Interviewer: The binder covers a patch of a bacteriophage protein that runs from tryptophan-bearing strands and their neighboring loops to a helix and the tail of the chain.

The target sequence is: MRKNRRFTVEDLKEYSISKGYVLEFHRYKKVFTLRKAENPASWSWVYFPHTEDKLVELVDDLTYEGWLIAIDKTITEISEPDKINL

The starting design, a 65-residue minibinder with two helices, is: MSLRRRIQIAIVKHRLRRTMRRFAQFKKELEQASREEMMKKRPEFAEYQRRLAALIARLAALEAQ

This is the structural model for those sequences.
Amino acid sequence: MRKNRRFTVEDLKEYSISKGYVLEFHRYKKVFTLRKAENPASWSWVYFPHTEDKLVELVDDLTYEGWLIAIDKTITEISEPDKINL
Amino acid sequence: MSLRRRIQIAIVKHRLRRTMRRFAQFKKELEQASREEMMKKRPEFAEYQRRLAALIARLAALEAQ
């Protein structure tokens, strides 16, 4: 039996970097950010999976599966403008 | 492609470039902000995200015609 509370921030960072994104926790601001490793100016806050305005403030706010959904959503938001031929 | 559609595409691309530049500058300022300042600017951050999504969708619709 595997419990989501057995995951670590390092697991989330590994998932993120496998997609080319750096996950950071800003302890005093209590927010998580994702940014492109190749272009750190391309970043966004990490929101809860099913909302557009509630920020994840703690690792324990989400299960591991919830975190993967939140990370994937954030990556999509950051990368979608890059798909446009301007 | 009609002239009208070409003009509409050019306008949307221009707005998209400008919005992306303004959002990038806004993000640079946020990186230096305190938590309190950052939280006050959350609605503006979300508005940039919504505007970008709308412009991207508009462009996709125009280019699909």

How should I read the comparisons?

Designer: All structures and binding effects here are computed predictions, not experimental observations. Each mutant is made from the current lead, the best design so far, and judged against it.

Interviewer: What does A60R do, in the binder's second helix?

Designer: It is predicted to boost binding, and this mutant becomes the current lead. Alanine has no lasting contact with the target there, whereas arginine reaches the target's E80 and forms a salt bridge. A long, positive side chain seems to use a helical surface that alanine is too short to touch.

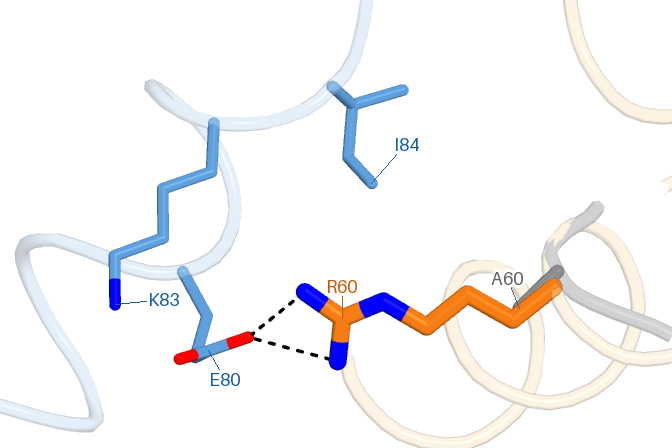
A60R beside target E80, K83 and I84, with the old side chain gray, the new one orange and target residues blue. Throughout, dashed lines are the polar contacts of just the one model drawn; the text goes by what most predictions agree on, which may be fewer bonds.

Interviewer: And L30I, in the first helix?

Designer: That replacement is predicted to be neutral, so leucine stays. Both isomers rest against the target's W43 and W45. A backbone hydrogen bond to target K29 disappears and some contacts shift elsewhere, but keeping a nonpolar group on the tryptophans appears sufficient.

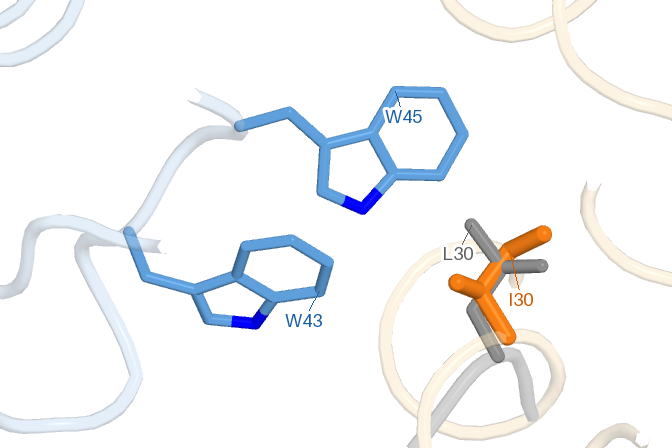
L30I with the target's W43 and W45.

Interviewer: What about L30A at the same position?

Designer: Predicted binding is about the same, and the current lead stands. Alanine still touches target W45 but loses W43 and the backbone bond to K29. Meanwhile, binder E31 exchanges its hydrogen bond to target W43 for a salt bridge with the target's R35. Such adjustments may compensate, and leucine's bulk looks dispensable.

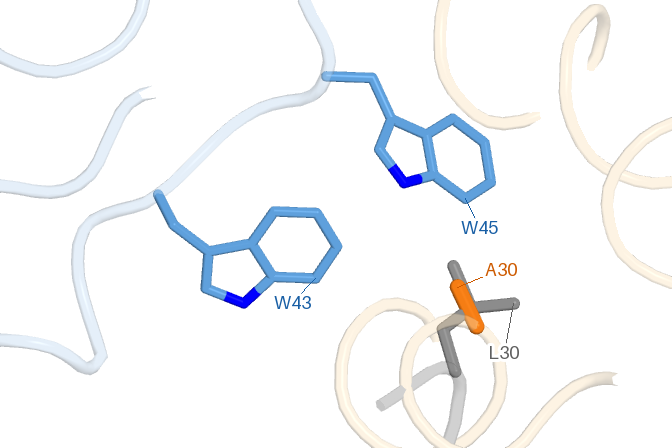
L30A next to target W43 and W45.

Interviewer: How does R35Y fare, near the start of the binder's second helix?

Designer: The predicted effect is neutral, and it isn't kept. The binder's arginine pairs with target E57, hydrogen-bonds to the K29 backbone and lies along K29 and K30. Tyrosine gives up those polar links and leans on target Y28 and K29, so ring packing may make up the difference.

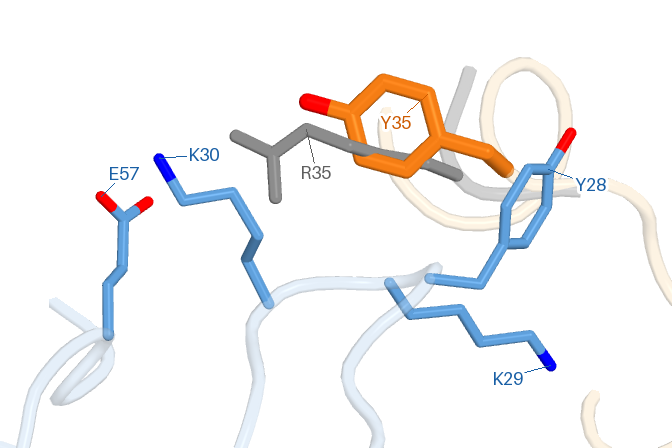
R35Y among target Y28, K29, K30 and E57.

Interviewer: What happens with A53R, farther along that helix?

Designer: It is predicted to stabilize the complex and joins A60R in the current lead. Alanine makes no consistent contact, while arginine forms salt bridges with the target's E52, in a loop, and E77, in a helix. A positive charge between these acids apparently outweighs the backbone hydrogen bonds lost from target K29 and D53.

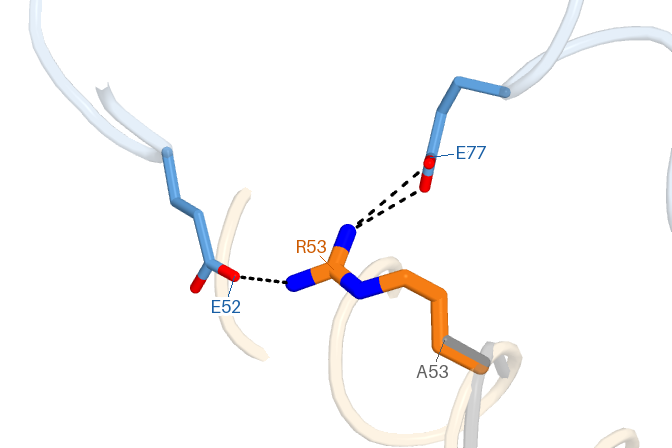
A53R with target E52 and E77.

Interviewer: Returning to binder position 60, what does R60M do?

Designer: It is predicted to leave binding essentially unchanged, so arginine remains. Methionine drops the salt bridge to target E80 and settles against K83 and I84 instead. This stretch of the target seems to accept either charge pairing or nonpolar contact from a long side chain.

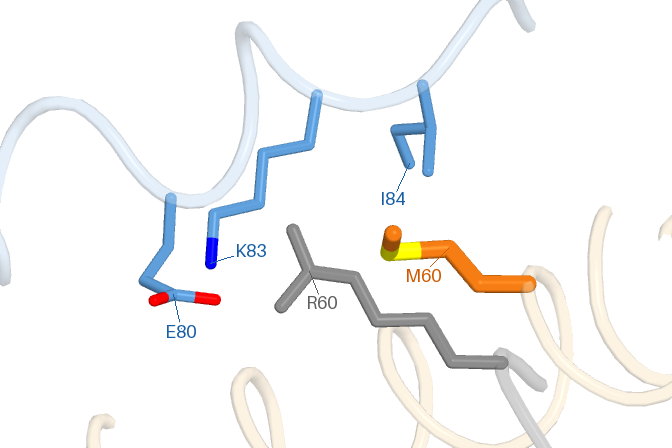
R60M near target E80, K83 and I84.

Interviewer: What about R17E and R53K together, one in each helix?

Designer: The pair is predicted to diminish binding, and neither is carried forward. Glutamate still touches target L86, as arginine does, and lysine keeps the salt bridges to target E52 and E77. Binder L16 loses target L86, but other contacts appear, so there is no clear structural explanation. Neither replacement can be blamed alone.

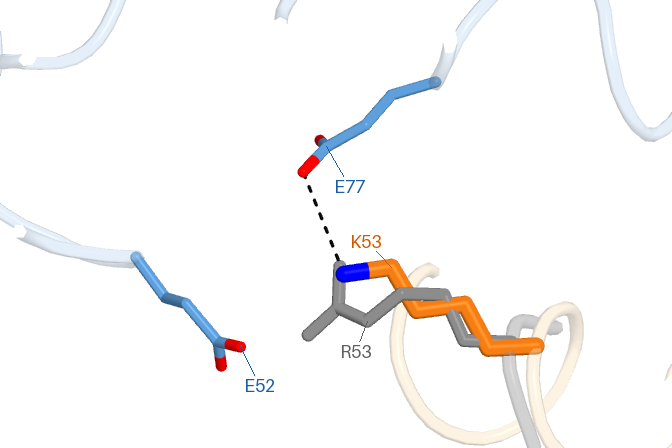
R53K beside target E52 and E77.

Interviewer: And K13N, in the first helix?

Designer: Its predicted effect is negative, so lysine stays. Lysine hydrogen-bonds to the backbone of target N85 and lies against L86, whereas asparagine only grazes I84. The binder's L16 and R17 also lose L86, although R17 gains a hydrogen bond to N85. Asparagine is probably too short to hold the target's tail in the same arrangement.

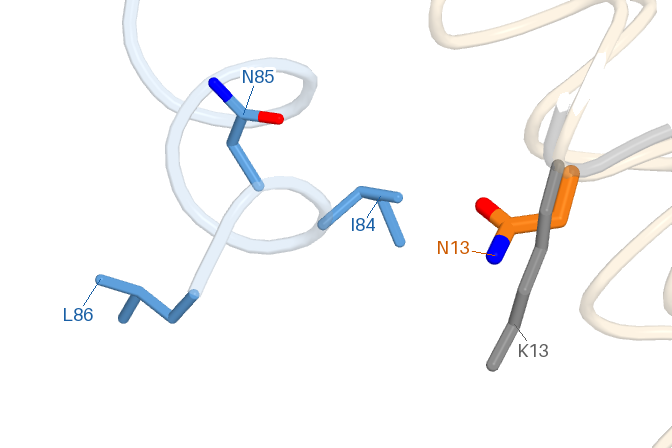
K13N with target I84, N85 and L86.

Interviewer: What does M38A do in the second helix?

Designer: This mutant is predicted to be neutral and isn't adopted. Methionine nestles against target K29, V31 and W45, while alanine merely brushes K29 and W45. Hydrogen bonds from binder A33 and R35 to target K29 go too. Some new packing appears on target Y28 and E52, but the contacts don't fully explain the tolerance.

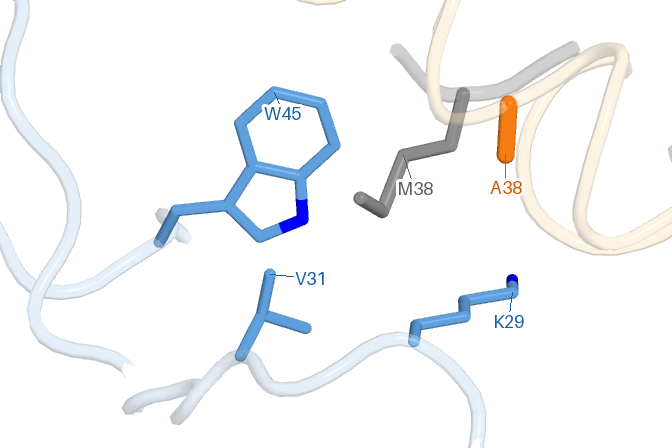
M38A alongside target K29, V31 and W45.

Interviewer: How does L30D compare with the current lead?

Designer: It is predicted to be deleterious and is set aside. Aspartate touches target W45 and hydrogen-bonds to it, but lacks leucine's contact with W43, and binder E31 loses its hydrogen bond to that tryptophan. Since alanine loses those same contacts without penalty, the likelier cost is drawing a charged group out of water against an aromatic surface.

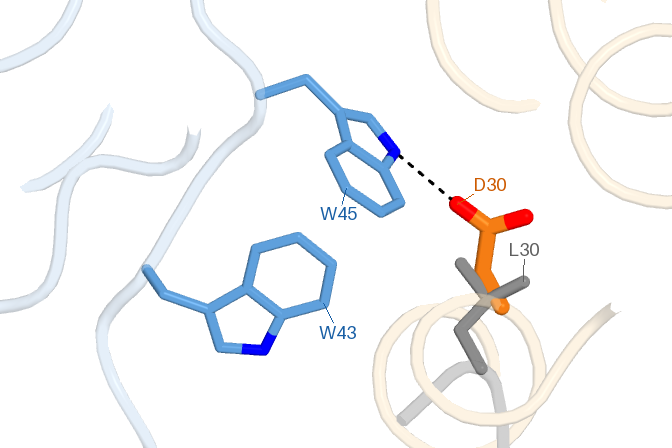
L30D beside the target's W43 and W45.

Interviewer: And L30Y combined with R53K?

Designer: Together they are predicted to destabilize the complex severely, and both are dropped. Tyrosine still meets target W43 and W45, and lysine still pairs with E52 and E77, though binder M20 and Q49 lose their packing on target P81 and E77, respectively. A bulky ring may fit poorly against the tryptophans, but the contacts don't establish that, and neither replacement appears alone.

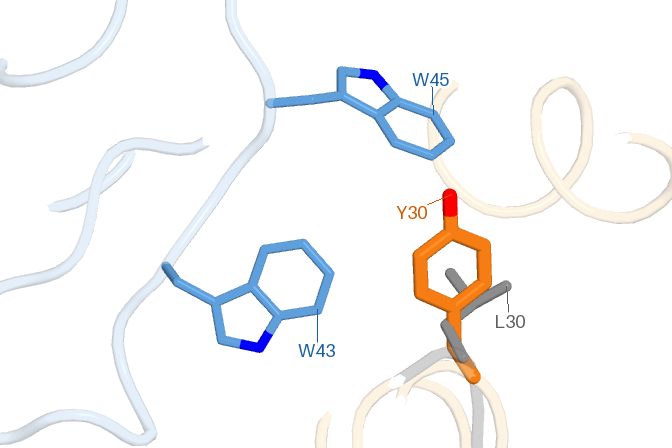
L30Y with target W43 and W45.

Interviewer: What about E31F, near the end of the first helix?

Designer: Phenylalanine is predicted to diminish binding, so glutamate is retained. Glutamate lies against target W43 and hydrogen-bonds to it. The new ring contacts target H26 instead, with a backbone bond to K29, and binder R17 loses target L86. Phenylalanine's side chain cannot replace that polar link to W43, and its new contacts seem a poor exchange.

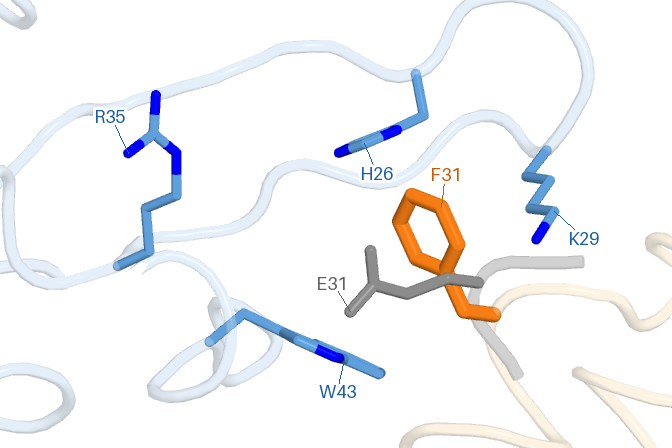
E31F among the target's H26, K29, R35 and W43.

Interviewer: What happens when the binder carries both R35E and R60E?

Designer: The predicted effect is negative, and both arginines stay. Glutamate at 35 still touches target K29 but no longer hydrogen-bonds to its backbone. At 60, the salt bridge with target E80 gives way to neighboring negative charges. Repulsion is a plausible contributor, though this mutant cannot separate the two replacements.

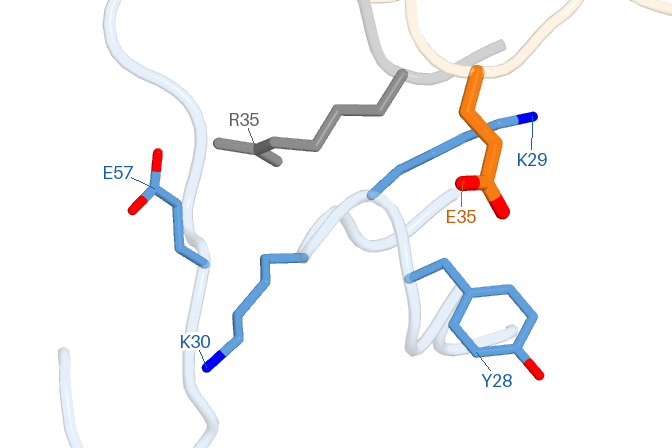
R35E near target Y28, K29, K30 and E57.

Interviewer: How does L30V fare?

Designer: It is predicted to be beneficial, so the current lead now carries L30V, A53R and A60R. Valine touches target W43 and W45 just as leucine does, which leaves the gain unexplained by contacts alone. Its compact, branched shape may fit the tryptophans especially well, being larger than alanine and smaller than leucine or isoleucine.

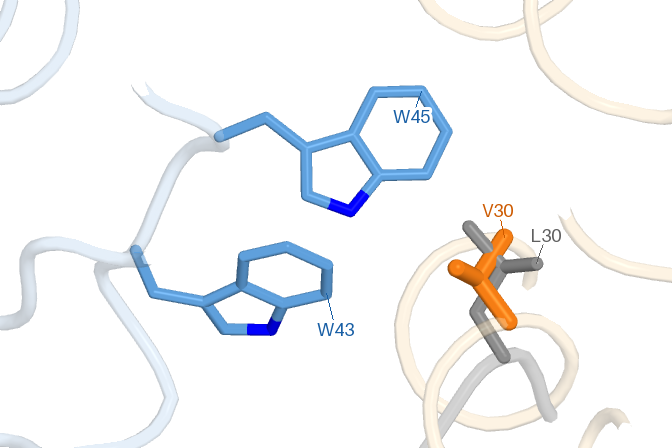
L30V next to target W43 and W45.

Interviewer: What does R17Q do in the first helix?

Designer: No appreciable change in binding is predicted, and arginine is kept. Glutamine preserves the contact with target L86, although binder L16 and M20 lose theirs and binder R50 gains one with target E52. A positive charge at position 17 therefore seems unnecessary for resting against that leucine.

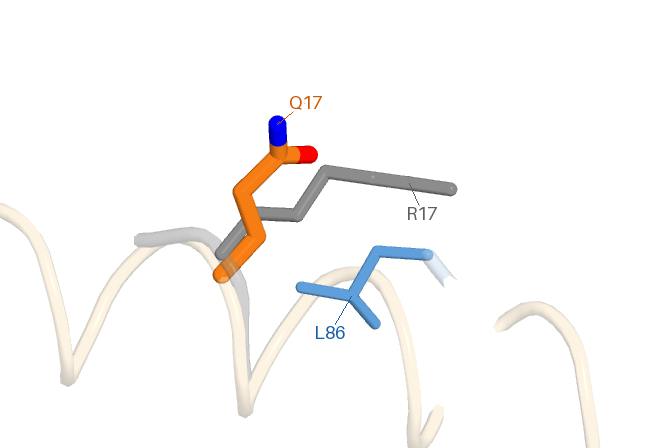
R17Q beside target L86.

Interviewer: And F45K, in the middle of the second helix?

Designer: The predicted effect is strongly negative, so it is rejected. Phenylalanine covers target W43, S44 and W45. Lysine lies against W45 and Y47 and gains a salt bridge to E77, but binder V30 loses target W43, and binder R42 loses target W45 and L55. The ring appears to organize the surrounding packing in a way that a new charge pair cannot.

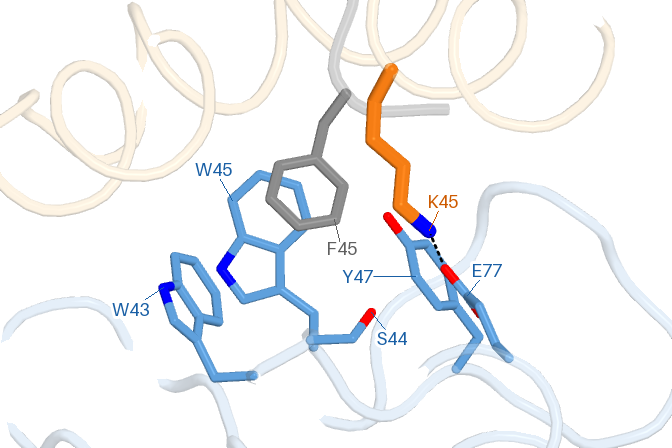
F45K with target W43, S44, W45, Y47 and E77.

Interviewer: What about F45Y?

Designer: It too is predicted to diminish binding sharply, leaving phenylalanine in place. Tyrosine hydrogen-bonds to target S44 and the W45 backbone, and its packing shifts from W43 and S44 to Y47 while keeping W45. Binder V30 again loses target W43, and binder R42 loses target W45. Accommodating the hydroxyl may displace the ring, so added hydrogen bonds need not mean a better fit.

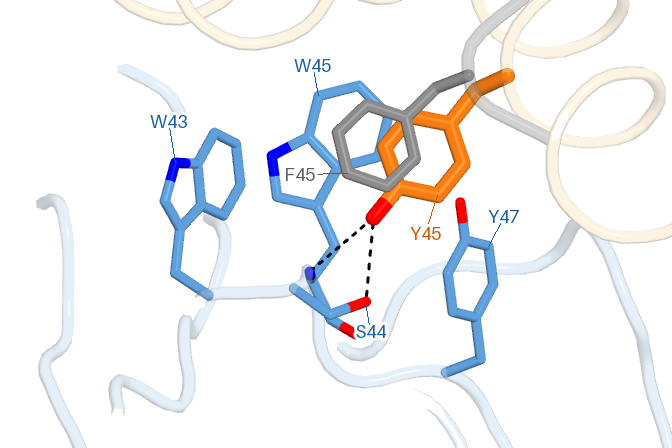
F45Y alongside target W43, S44, W45 and Y47.

Interviewer: How do R42V and L59I fare together, both in the second helix?

Designer: They are predicted to boost binding, and both enter the current lead. Valine keeps arginine's contacts with target W45 and L55 and adds D53. Isoleucine sits against target I84, which leucine only skims, while binder M20 loses target L86. Closer nonpolar packing could explain the gain, but the credit belongs to the pair.

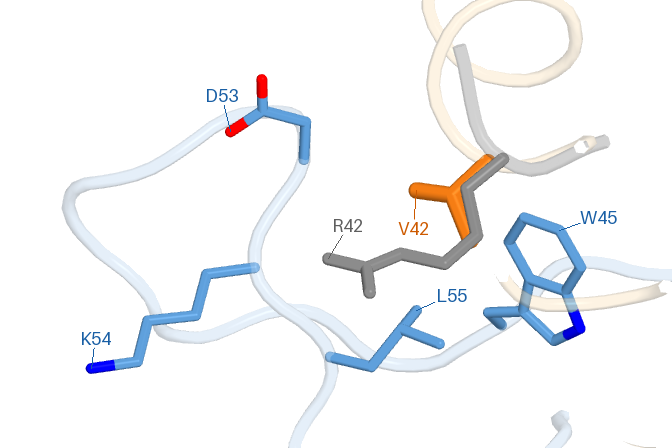
R42V among target W45, D53, K54 and L55.

Interviewer: And R50A, in that same helix?

Designer: The replacement is predicted to be neutral, so the current lead is unchanged. Arginine forms a salt bridge with target E52, and alanine has no persistent contact. That bridge may add little because binder R53 already pairs with the same glutamate.

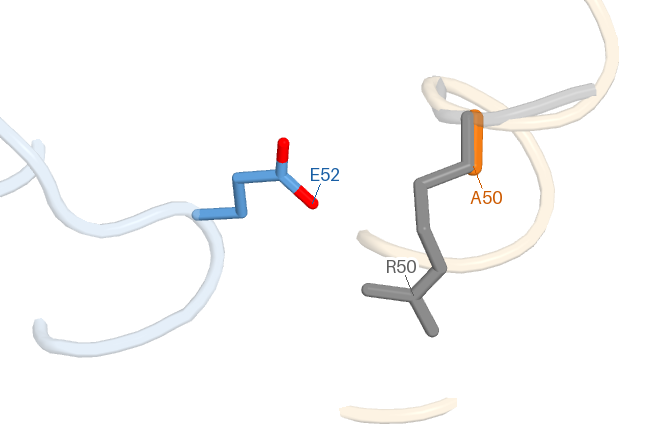
R50A with target E52.

Interviewer: Which design comes out best overall?

Designer: The one carrying L30V, R42V, A53R, L59I and A60R, which together are predicted to stabilize the complex greatly relative to the start.

Its sequence is: MSLRRRIQIAIVKHRLRRTMRRFAQFKKEVEQASREEMMKKVPEFAEYQRRLRALIARIRALEAQ

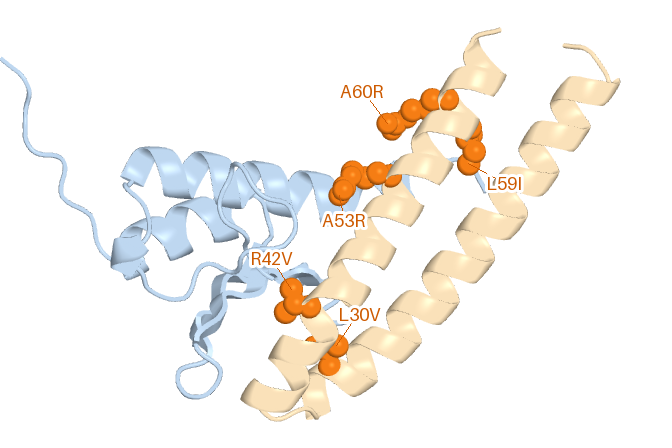
The whole final complex, with the target pale blue, the binder pale orange and side chains that differ from the start as orange spheres.

Interviewer: What does this target want from a binder?

Designer: The predictions favor a closely fitted nonpolar center over the target's W43 and W45, with phenylalanine at binder position 45 and valine at 30. Beside them, they favor glutamate at 31 to hydrogen-bond with target W43. Valine at 42 and isoleucine at 59 are favored as a pair, facing target L55 and I84.

Around that center, the preference is for long, positive side chains: lysine at binder position 13 for the target's tail, arginine at 53 between target E52 and E77, and arginine at 60 beside target E80, though methionine does about as well there. Binder positions 17, 35, 38 and 50 each tolerate a quite different residue.

The predictions argue against lysine or tyrosine at binder position 45 above all, and also against aspartate at 30, phenylalanine at 31 and asparagine at 13. Tyrosine at 30, lysine at 53 and glutamate at 17, 35 or 60 deserve caution too, although the evidence against them comes only from paired replacements.